# Tuning a minibinder against dUTP diphosphatase

The target is dUTP diphosphatase from Bacteroidales.

Target sequence: MRIKIKKLNERAIMPEKKTQYAAAYDLAVPRDFIIRPGRQVVPLGLAIELPYGYEAKIEPRSGYSSKGFAGYRADTQQCFDADVIIGKIDADYRGGIGVIVISREPLMFTIRSGQRIAQLTIYRCEDAEFEEVDDLEMTNRGEGGFGHTGA

Starting binder: MNLFDIPKEIKRMADKMGVKLTKKQIGDIFEEAADEVDKEFEGYYSEEEMRRMLEVAERKIKQ

Co-folded model of the target and the binder:
């Protein structure tokens, strides 16, 4: 699949697979950025054109979710209590993409230009027509989804 | 200049003024300066905004 991508400024960094087997593309911050307590968007300086029937998601990187968000306080690298919130990119969206970050730290920290802070994954979407019914066909699992093992 | 130069410049300014700062104090001054210059929503700082950070930091070293 070919996806058109535009750099909105000269510093923007193209999405990149870390390995040929990776399911997602690393997203790097184009410039040093200050993460503050609470919610913010980190603009990446990129815009994409998805084919109809496709969407993209900006997701946490593997390892960052379990180890914390890498960053710096002054010149000291450490992990911070911050997370990437999933963002959805619809096929008709042409605006700049950004990474939604929530920090639970009481103080700010800095992330470095070129640092990979999220990943981009492309998904095929199905259109659905919903049919309202009175009953659903039962399965072995049935209604036992929330921790139930089924009967 | 980038955001990682700011703490180094704060230390250099303090040394020139004869003020000894701990790493924690340098970090506190950096954060306060960034907050005073911050342009709302964005965490990106231009060259001019970083220069303004250093001006704010200089005042705080003298305090």
């Amino acid at each position: 699949m070919r996806i058109k991508i535009k750099k909105l400024n000269e510093r923007a960094i193209m999405p990149e697979k870390k390995t040929q087997y990776a399911a997602a593309y690393d997203l790097a911050v184009p410039r040093d950025f200050i993460i503050r307590p609470g919610r913010q968007v980190v603009p990446l300086g990129l815009a994409i054109e998805l084919p109809y029937g496709y969407e993209a998601k900006i997701e946490p990187r593997s390892g960052y979710s379990s180890k914390g968000f890498a960053g710096y306080r002054a010149d000291t690298q450490q992990c911070f209590d911050a997370d990437v919130i999933i963002g959805k990119i619809d096929a008709d969206y042409r605006g700049g993409i950004g990474v939604i970050v929530i920090s639970r730290e009481p103080l700010m920290f800095t992330i470095r230009s070129g640092q990979r802070i999220a990943q981009l994954t492309i998904y095929r979407c199905e259109d659905a027509e919903f049919e309202e019914v009175d009953d659903l066909e039962m399965t072995n699992r049935g209604e036992g989804g929330f921790g139930h093992t089924g009967a | 200049m980038n955001l990682f130069d700011i703490p180094k410049e704060i230390k250099r300014m303090a040394d020139k003024m004869g003020v000894k700062l701990t790493k924690k104090q340098i970090g506190d001054i950096f954060e306060e300066a960034a907050d005073e210059v911050d342009k709302e929503f964005e965490g990106y700082y231009s060259e001019e905004e970083m220069r303004r950070m250093l001006e704010v930091a200089e005042r705080k070293i003298k305090q």

All structures and binding effects here are model predictions, so experiments could tell a different story.

## The binder's first helix and its neighbors

Round 1: Does a variant with L3M, F30Y, E31Y and F41W outperform the starting design?

Result: No, it is predicted to bind far worse. Binder Leu3 normally rests against target Asp32, Phe33, Ile34 and Thr110, while the binder's Phe30 and Glu31 lean on target Met108. The variant cannot be placed reliably, and no single substitution can be blamed.

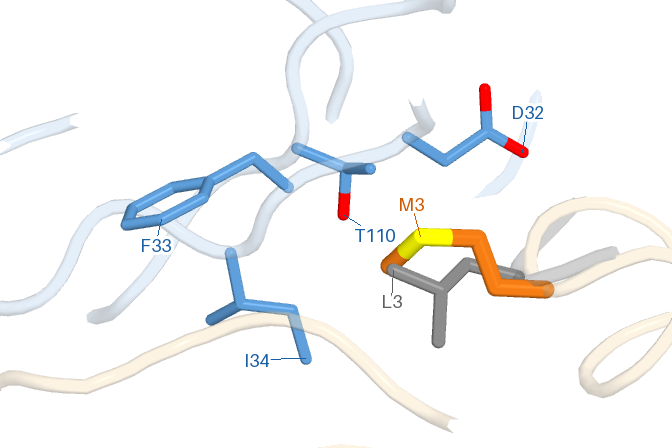
L3M overlaid on the earlier pose, with the old side chain gray, the new one orange, and target Asp32, Phe33, Ile34 and Thr110 blue. Only one of the repeated predictions is pictured each time, with dashes for its possible hydrogen bonds; the discussion ignores those that don't recur across predictions.

Round 2: Does L3G make the association less stable?

Result: Yes, the modelled association is far less stable. No dependable binding position emerges. Glycine removes the side chain that covers target Phe33 and Ile34 and can also loosen a helix, so binder Leu3 looks like an anchor.

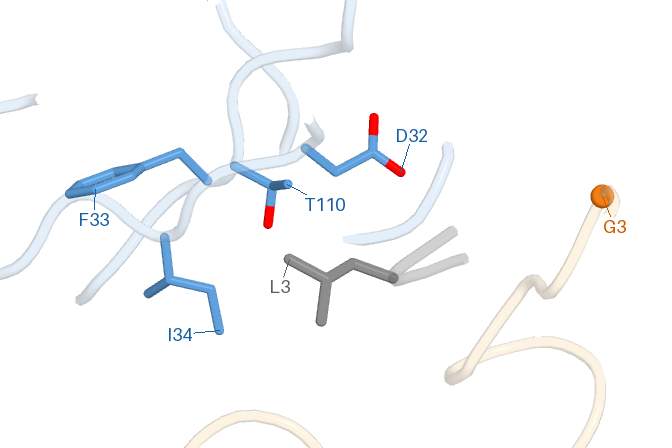
L3G overlaid on the earlier pose, beside target Asp32, Phe33, Ile34 and Thr110.

Round 3: Is binding gained or reduced with N2K, L3A, D35G and S46N?

Result: Predicted binding is sharply reduced. The variant's placement is uncertain. It shortens the binder's Leu3 and removes the salt bridge from binder Asp35 to target Arg36, either of which could be costly.

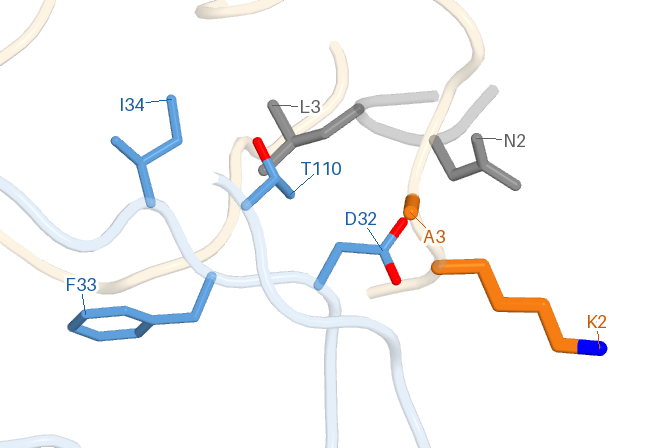
L3A and N2K overlaid on the earlier pose, near target Asp32, Phe33, Ile34 and Thr110.

## The binder's loop and the strand patch around target Thr110

Round 4: Does Y45F outperform the best design so far, still the starting one?

Result: No, they are predicted to perform alike. Binder Phe45 keeps the backbone hydrogen bond to target Arg31 and the contact with target Ile34. The tyrosine's hydrogen bond to target Arg36 seems dispensable, perhaps because binder Phe41 now meets that arginine.

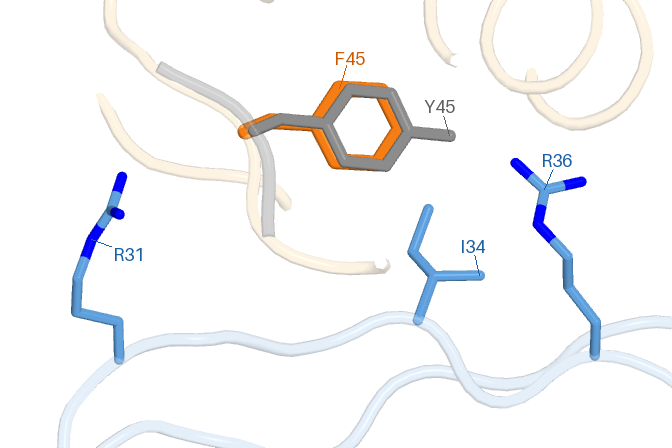
Y45F with target Arg31, Ile34 and Arg36.

Round 5: Does F4L make the association less stable?

Result: No, it is predicted to become more stable, and F4L is carried forward. Binder Leu4 gives up target Ile111 but still lies against target Asp32, Tyr72, Thr110 and Arg112, adding a backbone hydrogen bond to Asp32. That bond may help, although binder Asp38 loses its salt bridge to target Arg36.

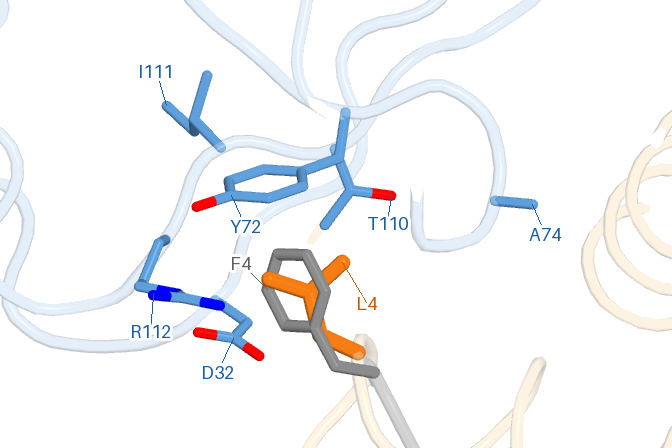
F4L with target Asp32, Tyr72, Thr110, Ile111 and Arg112.

Round 6: Is binding gained or reduced with L4E?

Result: Computed binding is greatly reduced. The model no longer settles on an arrangement. Glutamate replaces a greasy side chain with a negative charge near target Asp32, which nearby Arg112 apparently cannot offset.

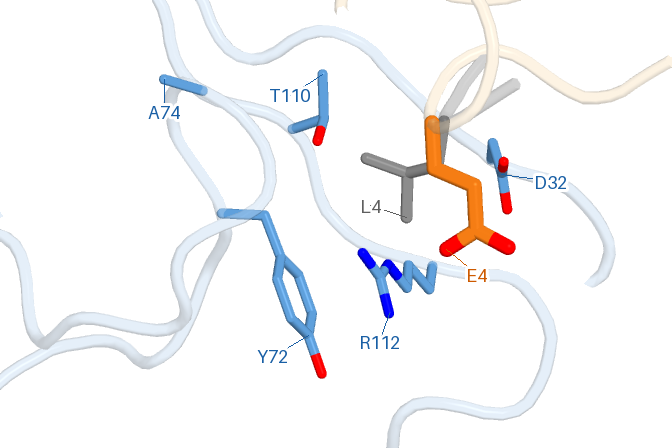
L4E with target Asp32, Tyr72, Thr110 and Arg112.

## The rim of the interface

Round 7: Does D28E outperform the best design so far?

Result: No, it is predicted to fall far short. Binder Asp28 forms a salt bridge with target Arg73, whereas Glu28 finds no lasting partner. The charge is the same, so the extra length may spoil the geometry.

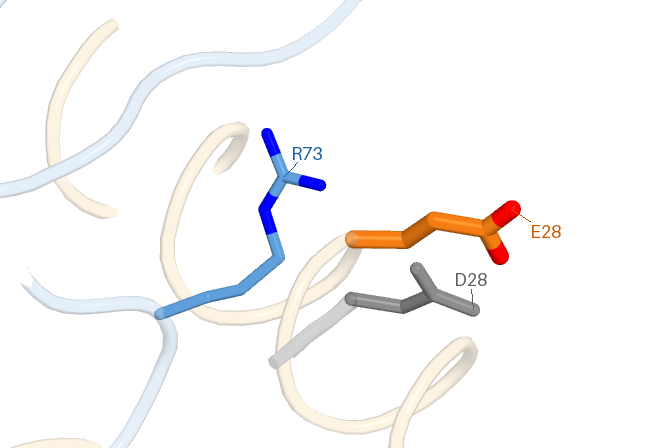
D28E with target Arg73.

Round 8: Does F41K make the association less stable?

Result: No, modelled stability improves, and F41K is kept. Neither phenylalanine nor lysine at this binder loop position touches the target consistently, so contacts do not explain the gain.

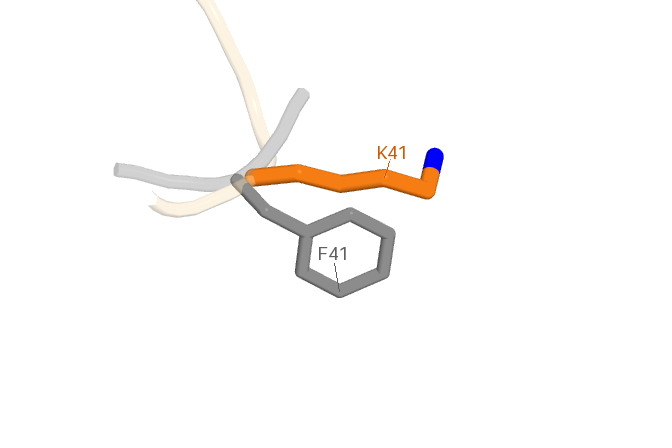
F41K, with no target residue close enough to draw.

Round 9: Is binding gained or reduced with F30L, D35E, E42R and G43F?

Result: Predicted binding drops steeply. No trustworthy complex emerges. Binder Gly43 had made a backbone-to-backbone hydrogen bond with target Ile34, and a bulky ring could disrupt it, but the other substitutions remain suspects too.

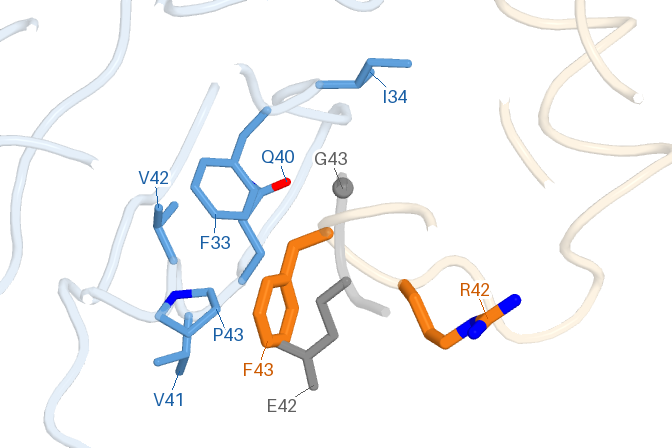
G43F and E42R near target Phe33, Ile34, Gln40, Val41, Val42 and Pro43.

Round 10: Does K23R outperform the best design so far?

Result: No, their predicted binding is about equal. Either positive side chain only grazes target Thr76, leaving little to gain or lose.

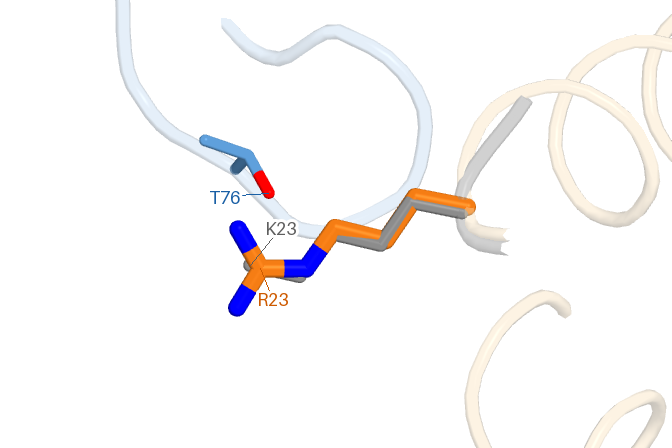
K23R with target Thr76.

## Around target Asp32

Round 11: Do L4R, A34G, K39Q and E42N make the association less stable?

Result: Yes, it is computed to be much less stable. Binder Arg4 gains a salt bridge to target Asp32, but leaves target Tyr72 and Thr110 and sits near the like-charged target Arg112. Binder Phe30 also loses target Ile34 and Met108. New hydrogen bonds to target Arg36 do not appear to repay the lost nonpolar contact.

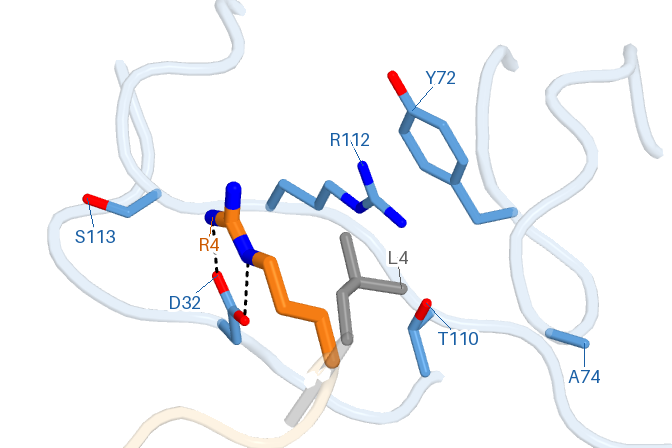
L4R with target Asp32, Tyr72, Thr110 and Arg112.

Round 12: Is binding gained or reduced with L3F?

Result: Predicted binding is heavily reduced. The binder has no clear position on the target. Since both glycine and phenylalanine fare badly in place of binder Leu3, the site around target Asp32 and Ile34 probably needs a particular size and shape.

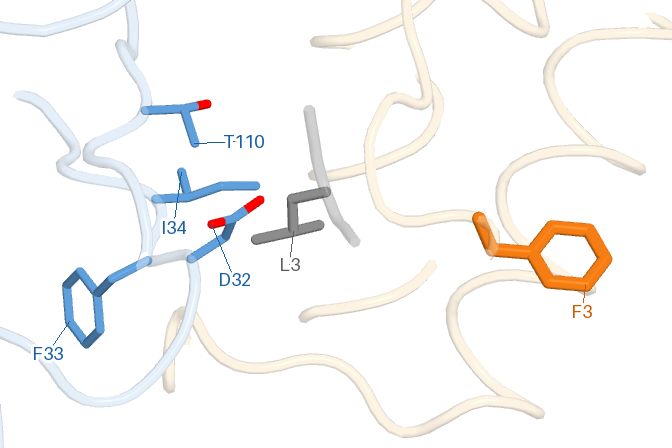
L3F overlaid on the earlier pose, beside target Asp32, Phe33, Ile34 and Thr110.

Round 13: Does a variant with L3I, L4Y, F30A and E31L outperform the best design so far?

Result: No, it underperforms by a wide margin in the prediction. The binder shifts, and its residues 3 and 4 leave target Asp32 and merely brush target Ala74. Binder Ala30 no longer reaches target Ile34. Fresh contacts with target Arg73, Leu107 and Met108 seem a poor exchange.

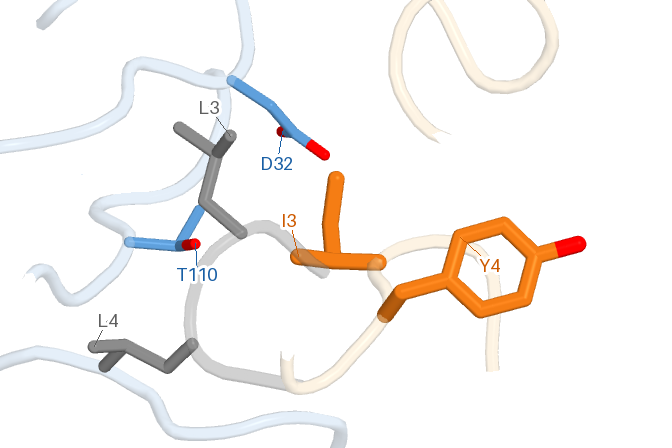
L4Y and L3I near target Asp32 and Thr110, with the old binder overlaid on the new pose.

## The surfaces flanking target Ile34

Round 14: Do N2T, L4F, E31M and Y45F make the association less stable?

Result: No, predicted stability rises, and this becomes the best design so far. Binder Met31 lies against target Leu107 and Met108 as glutamate did, losing a hydrogen bond but offering a plausibly better nonpolar match. Binder Phe4 returns to the patch leucine occupied, and binder Lys41 now touches target Arg36. Binder Thr2 stays peripheral, and Phe45 again drops its hydrogen bond to that arginine. No substitution can take the credit alone.

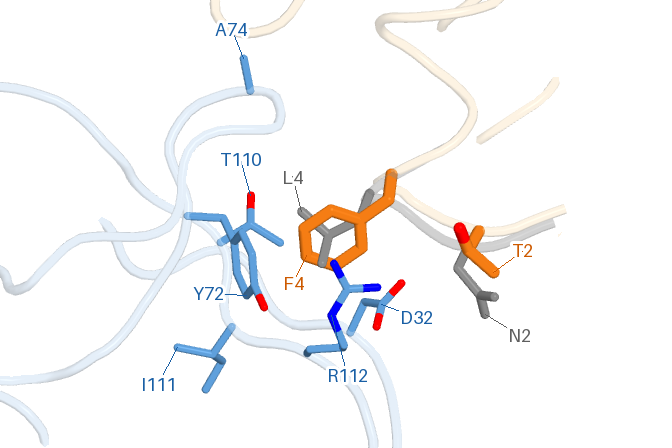
L4F and N2T near target Asp32, Tyr72, Thr110 and Arg112.

Round 15: Is binding gained or reduced with G43V?

Result: Modelled binding is severely reduced. The complex becomes uncertain with this substitution alone. Binder Gly43 probably supplies the close approach or backbone shape needed for its hydrogen bond to target Ile34, which branched valine would hinder.

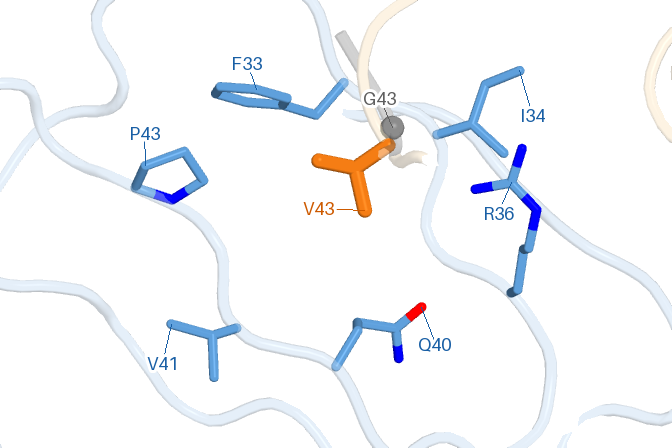
G43V with target Phe33, Ile34, Arg36, Gln40, Val41 and Pro43.

Round 16: Does F4M outperform the best design so far?

Result: No, they are expected to bind similarly. Binder Met4 still covers target Tyr72, Thr110 and Arg112 and adds a backbone hydrogen bond to target Asp32. Leucine made that bond too, so it evidently does not guarantee a gain.

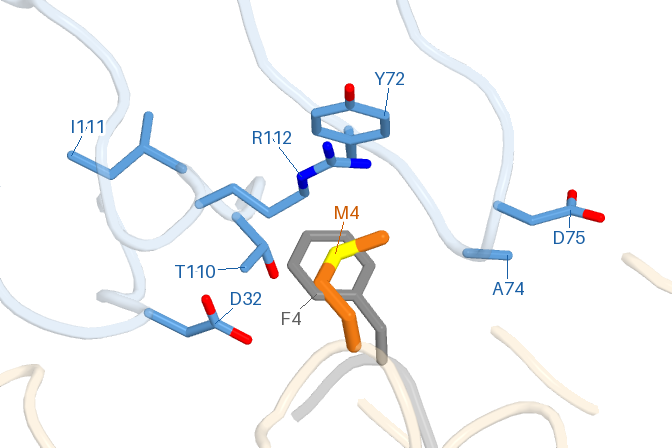
F4M with target Asp32, Tyr72, Thr110 and Arg112.

Round 17: Does F30Y make the association less stable?

Result: No, predicted stability is about the same. Binder Tyr30 keeps the ring against target Ile34 and adds a hydrogen bond to target Thr110. That bond may only repay the cost of taking the hydroxyl out of water.

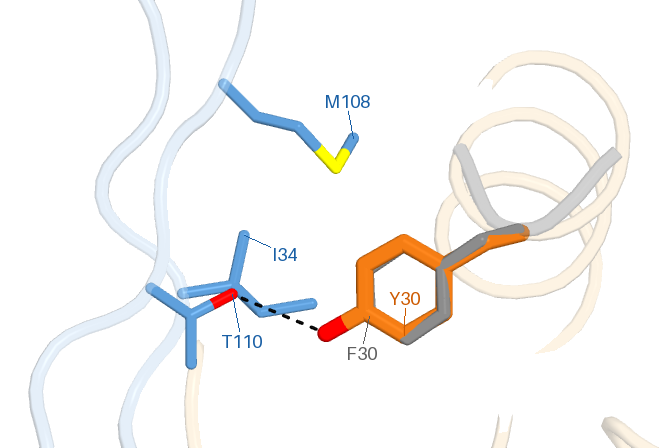
F30Y with target Ile34, Met108 and Thr110.

## The whole interface

The best design overall comes from round 14. It differs from the start by N2T, E31M, F41K and Y45F, and is predicted to bind far better, with a confidently modelled interface.

Final binder: MTLFDIPKEIKRMADKMGVKLTKKQIGDIFMEAADEVDKEKEGYFSEEEMRRMLEVAERKIKQ

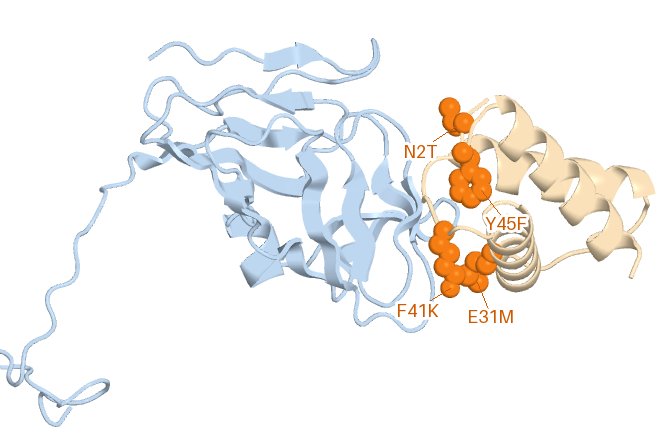
The final complex, with the target pale blue, the binder pale orange and the changed side chains as orange spheres.

The predictions favor leucine at binder position 3, against target Asp32, Ile34 and Thr110. Position 4 suits a hydrophobic side chain (Phe, Leu or Met) over target Tyr72, Thr110 and Arg112. Binder position 30 accepts Phe or Tyr against target Ile34, and Met31 fits beside target Leu107 and Met108, though it is never tested alone.

In the binder's loop, the predictions favor lysine over phenylalanine at 41, glycine at 43, and either Phe or Tyr at 45. Binder Tyr44, never varied, spans target Val29 to Phe33 and Pro43, while binder Asp35 and Asp38 pair with target Arg36.

The models argue against shrinking or enlarging binder Leu3, putting a charge at position 4, lengthening Asp28 or adding bulk at Gly43. On this surface, a close nonpolar fit seems to count for more than an extra hydrogen bond.